User: The target is a Coccomyxa protein annotated as containing a HicB-like antitoxin domain, and this sequence may be just one domain of it. The binder is a nanobody of 118 residues.

Target: MVAYTYQVAVTQDDDSEMTGFCPEAKVTCKAGKQDELKVKMAQEIAKSWEEHRTNGWPEPKPATKRSEADIESDYDNNFFLCVMNVPVDV

Starting nanobody: QVQLVESGGGLVQAGGSLRLSCAASRSLSRFLIVGWYRQAPGKQRELVADIIGNSRTEYADSVKGRFTIARDNAKNTAYLQMNSLKPEDTAVYYCNARDRFDASISLWGQGTQVTVSS

Where does the nanobody sit?

Expert: The site centres on the target's strand residues F21, K26, V27 and T28, along with P23 and the stretch around D74 and Y75. All three of the nanobody's CDR loops reach it. Every structure and binding effect discussed here is inferred by computation, not measured. Numbering runs sequentially along each chain, with no antibody scheme.

User: Each trial mutates the baseline, the best design so far. Could R100G, in CDR3, boost binding?

Expert: No, it is predicted to reduce binding. The arginine hydrogen-bonds to the backbone of target D74 and lies against Y75. Glycine has no side chain to do either, and the variant cannot be placed reliably.

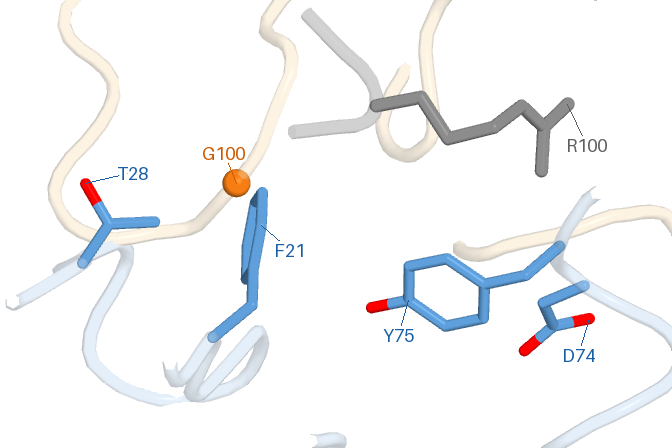
R100G laid onto the earlier pose near target F21, D74 and Y75, with the old side chain gray, the new residue orange and target residues blue. Throughout, dashed lines are the polar contacts of just the one model drawn; the description keeps to bonds found in a majority of the models.

User: Could G53E, in CDR2, weaken the interaction?

Expert: Yes, the prediction is weaker binding. The glycine just grazes target D74, and with glutamate the pose becomes uncertain. A larger, negative side chain may be unwelcome beside that aspartate.

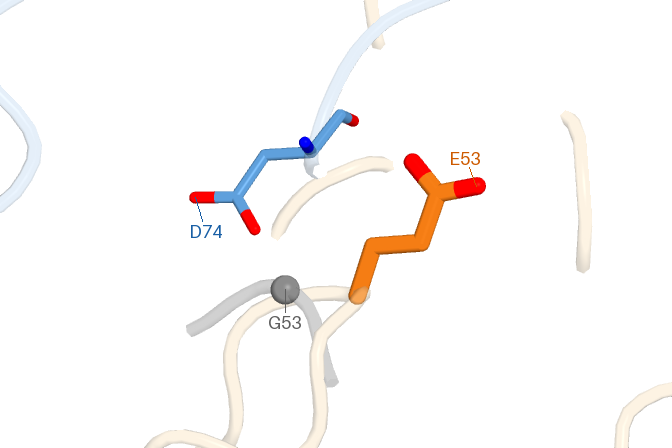
G53E beside target D74.

User: Which way does affinity move with I33F, in CDR1?

Expert: Downward, as modelled. The isoleucine nestles against target F21, P23 and K26, while the phenylalanine variant finds no dependable pose. This spot may be particular about side-chain shape.

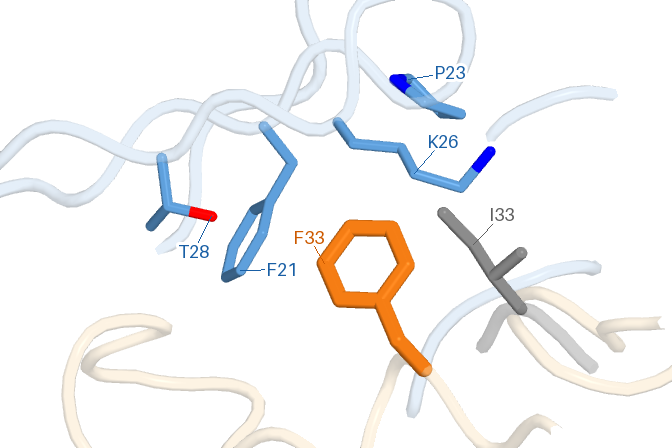
I33F with target F21, P23 and K26.

User: Is E58L with D102W affinity-enhancing, affinity-reducing or neutral?

Expert: Affinity-reducing, by prediction. E58 in CDR2 only brushes target A63, whereas D102 in CDR3 hydrogen-bonds to target T28. With both acids swapped for hydrophobic residues, the placement is unreliable, and neither mutation can be blamed alone.

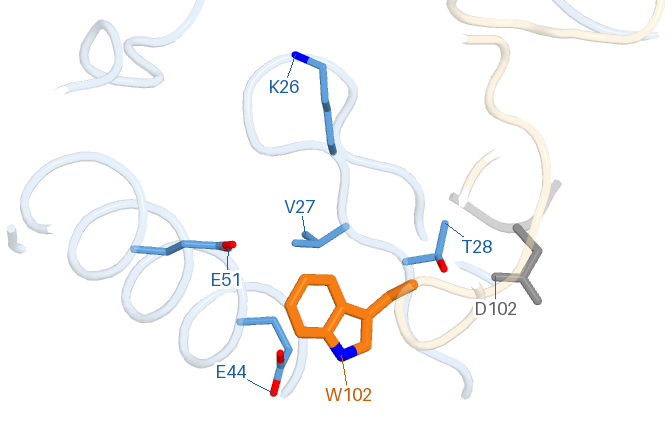
D102W laid onto the earlier pose, near target K26, V27 and T28.

User: Would one expect I52F with R98Q to bind less well than the baseline?

Expert: Yes, weaker binding is expected. I52 in CDR2 rests on target P23, and R98 in CDR3 on target K26. The variant has no trustworthy pose, so the two effects cannot be separated.

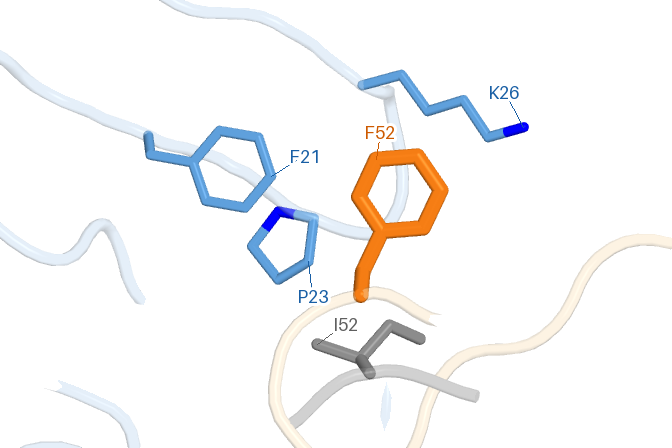
I52F with target F21, P23 and K26.

User: Could F101R with A103L, both in CDR3, boost binding?

Expert: Yes, a large boost is predicted, and this becomes the baseline. F101 lies against target T11, Y75 and F79; arginine instead skims D13, T19, F21 and T28. Leucine at 103 keeps alanine's contacts with target F21 and K26 and its backbone hydrogen bond to T28. Meanwhile, binder L32 and I33 leave target F21, and binder D102 loses its hydrogen bond. Leucine may cover the nonpolar surface better, but the credit belongs to the pair.

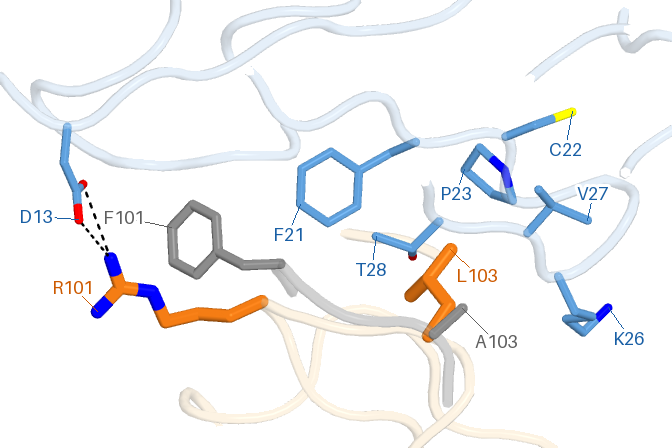
F101R and A103L with target D13, F21, K26, V27 and T28.

User: Could S104M, next along CDR3, weaken the interaction?

Expert: Unlikely; it is predicted to strengthen it, and joins the baseline. Serine makes no lasting contact, while methionine reaches target V27. Its long, nonpolar side chain plausibly suits the valine, even though binder I33 slips off target K26.

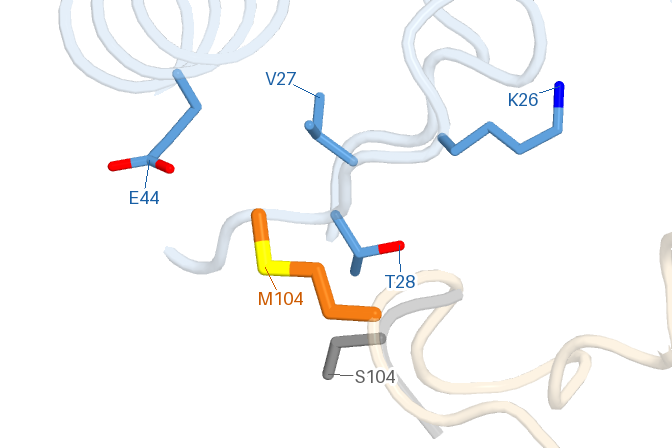
S104M with target K26, V27 and T28.

User: Which way does affinity move with I33L?

Expert: Sharply downward in the prediction. Isoleucine touches target P23, and leucine touches K26 instead. Binder L103 trades target V27 for P23, and binder R56 loses a salt bridge to target D74. Moving one methyl branch seems to shift the wider fit, again suggesting that shape matters here.

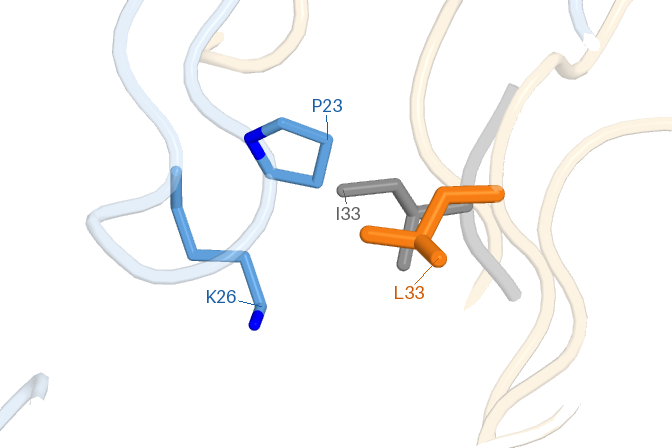
I33L with target P23 and K26.

User: How would you classify R100D with L103P?

Expert: As strongly affinity-reducing in the model, with no credible pose. In this baseline, R100 only skims target F21, Y75 and D76, while L103 contacts target F21, K26 and V27 and bonds to T28 through its backbone. Aspartate brings negative charge near target D76, and proline lacks a backbone NH, so either could contribute.

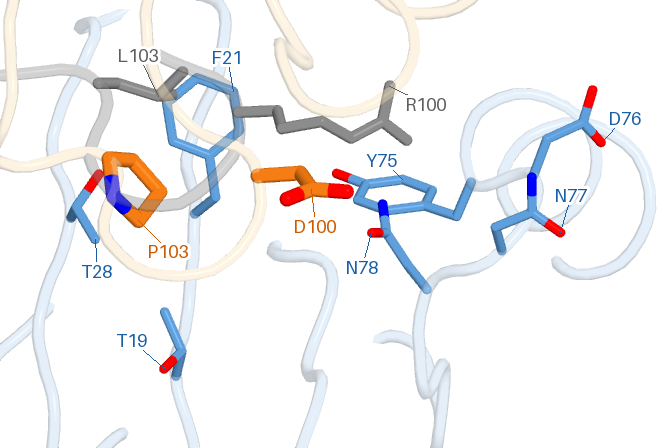
R100D and L103P with target F21, T28, Y75 and D76.

User: Would one expect G53D with R100G to bind less well than the baseline?

Expert: Yes, much weaker binding is expected, and the placement is uncertain. Both original residues touch the target lightly, G53 at D74 and R100 around Y75. The result echoes the earlier single mutations at these positions, but does not apportion the loss.

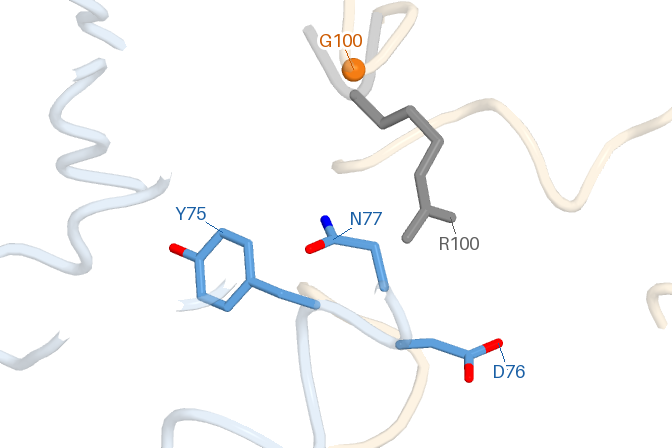
R100G laid onto the earlier pose, near target Y75, D76 and N77.

User: Could R98K boost binding?

Expert: No, a large reduction is predicted. Lysine keeps the positive charge and, like arginine, lies against target K26. Binder R100 even gains a salt bridge to target D76. The contacts do not explain this loss.

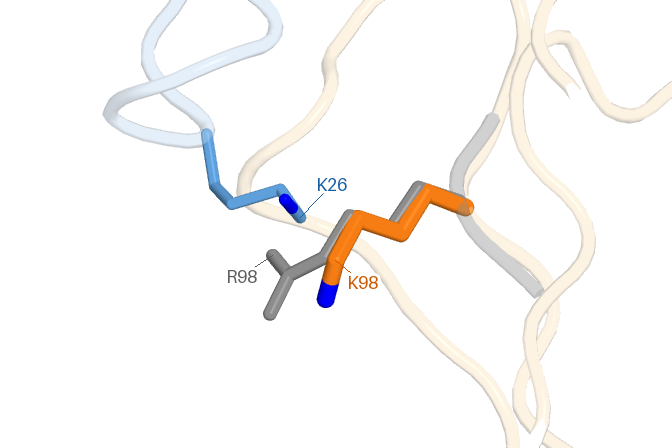
R98K beside target K26.

User: Could R101F with M104K weaken the interaction?

Expert: Yes, greatly, according to the prediction. In this baseline, R101 forms a salt bridge with target D13, while phenylalanine merely brushes T19, F21 and T28. Lysine at 104 gives up methionine's contact with target V27 and grazes K26, a like charge. Binder I33 regains target K26, and framework Q44 leaves target N55. Either mutation could account for the drop.

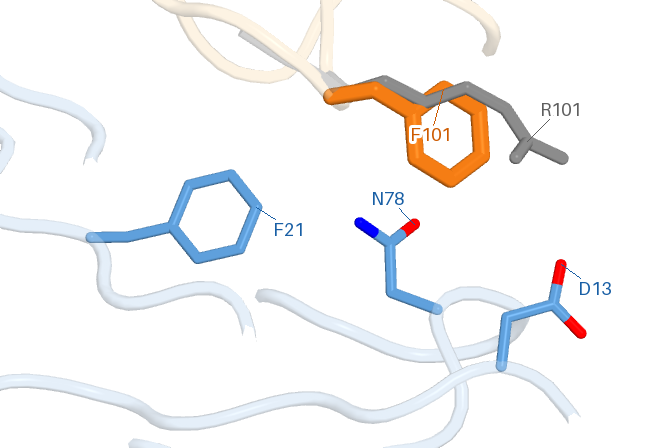
R101F with target D13, F21 and N78.

User: Which way does affinity move with L103G?

Expert: Steeply downward, as computed, and the pose is no longer dependable. Glycine could still offer a backbone hydrogen bond to target T28, but has no side chain to cover F21, K26 and V27. That suggests the leucine's nonpolar bulk matters, though added loop flexibility may also count.

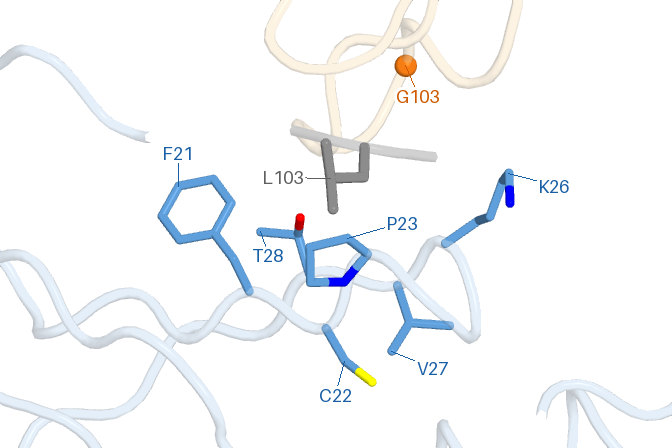
L103G laid onto the earlier pose, with target F21, K26, V27 and T28.

User: Is D102T enhancing, reducing or neutral?

Expert: Strongly affinity-reducing, by prediction. The aspartate now simply rests against target T28, yet the threonine variant cannot be placed with confidence. Aspartate may help shape CDR3, but that one contact does not establish a cause.

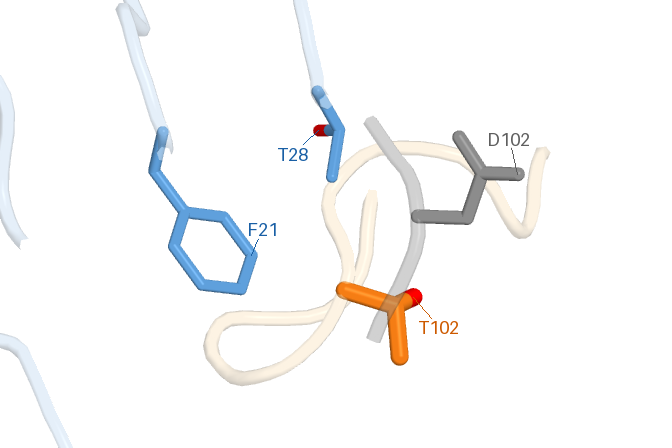
D102T with target F21 and T28.

User: Would one expect L32Y with G53Y to bind less well than the baseline?

Expert: Yes, far weaker binding is expected. At 32, in CDR1, tyrosine keeps leucine's contact with target Y75 and adds D74. At 53, it only grazes target D74, as glycine does. However, binder I52 loses target D74, and binder R56 moves off target R66 and D74 onto A63. The two rings together may displace CDR2.

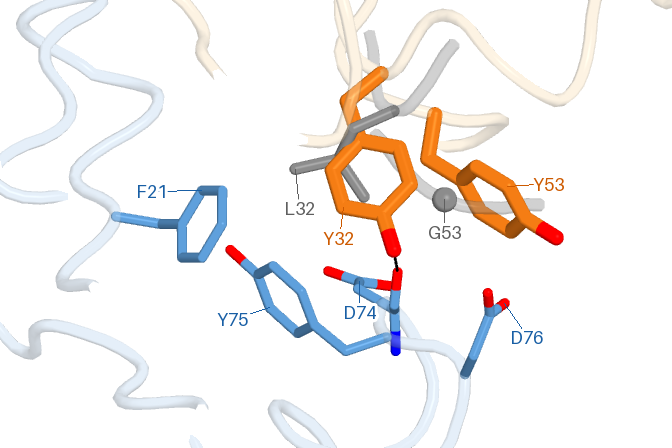
L32Y and G53Y with target F21, D74, Y75 and D76.

User: Could R98Q on its own boost binding?

Expert: No, it is predicted to reduce binding, though less than lysine does. Glutamine still touches target K26, binder Y37 gains a hydrogen bond to that lysine, and binder L103 reaches target P23. But the salt bridge from binder D50 to target K26 disappears, as do the contacts of binder I52 with target P23 and binder Q44 with target N55. Since lysine also fares poorly, arginine's shape may matter more than its charge.

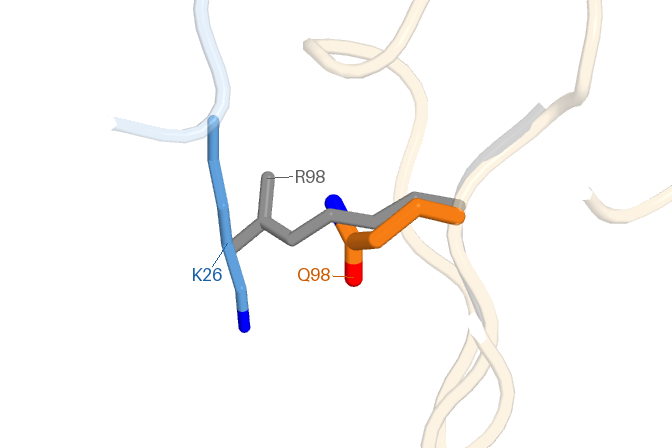
R98Q beside target K26.

User: Could R100P weaken the interaction?

Expert: Yes, a large weakening is predicted, with no reliable pose. Arginine's light touches on target F21, Y75 and D76 hardly explain it. Glycine and proline both alter backbone freedom, so this position may help set the conformation of CDR3.

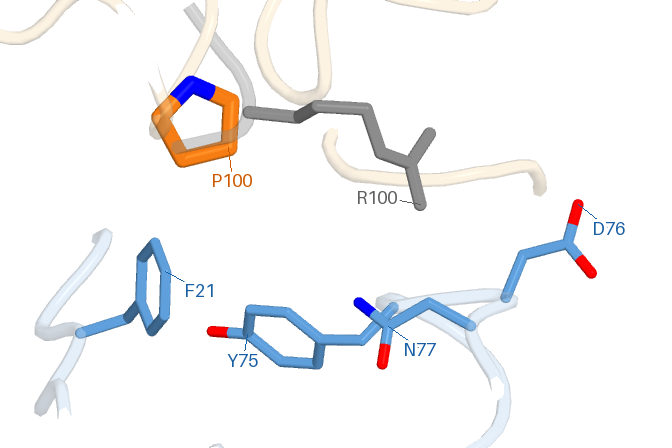
R100P laid onto the earlier pose, near target F21, Y75 and D76.

User: Which way does affinity move with R56H, in CDR2?

Expert: Upward in the prediction, making this the baseline. Arginine forms salt bridges with target E24 and D74, but also sits against the positive R66. Histidine keeps only the contact with R66, and binder Q44 leaves target N55. Relief of charge repulsion by a smaller, mostly neutral side chain may outweigh the lost salt bridges.

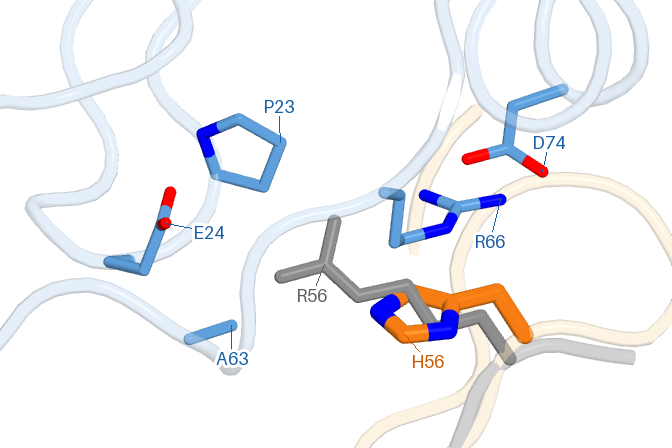
R56H with target E24, R66 and D74.

User: Which design is best overall?

Expert: The one carrying R56H, F101R, A103L and S104M. It is predicted to bind far better than the starting nanobody, with a confidently modelled interface.

Final nanobody: QVQLVESGGGLVQAGGSLRLSCAASRSLSRFLIVGWYRQAPGKQRELVADIIGNSHTEYADSVKGRFTIARDNAKNTAYLQMNSLKPEDTAVYYCNARDRRDLMISLWGQGTQVTVSS

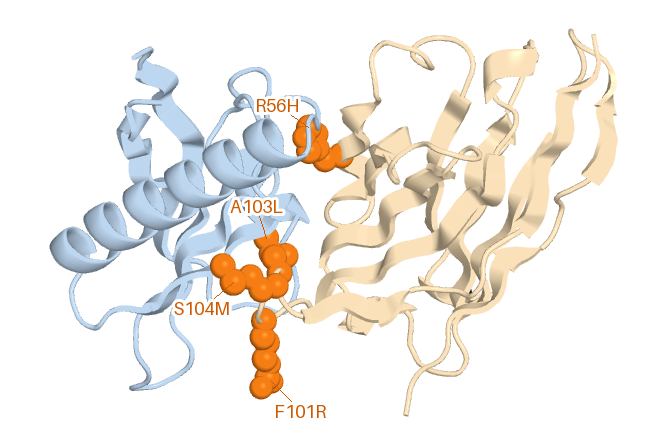
The final complex, with the target pale blue, the binder pale orange and side chains that differ from the start as orange spheres.

User: What does this target want from a binder?

Expert: The predictions favor nonpolar side chains on its strand. Binder L103 covers target F21, K26 and V27 while bonding to T28 through its backbone, and binder M104 adds cover on V27. Arginine at 101 is favored in combination with L103, though its own share is unresolved.

Around target K26, they favor binder D50 as a salt-bridge partner, arginine at 98 and isoleucine at 33, which also meets target P23. Binder I52 spans target P23 and D74, binder L32 rests on target Y75, and binder N54 hydrogen-bonds to target D76. Beside target R66, histidine at 56 is preferred to arginine.

The models argue against glycine at 103, glycine or proline at 100, and an acid at 53 near target D74. They also disfavor the seemingly mild swaps I33L, R98K and D102T. Binder G53, R100 and D102 are best kept despite their modest contacts, since every variant that changes them is predicted to bind less well.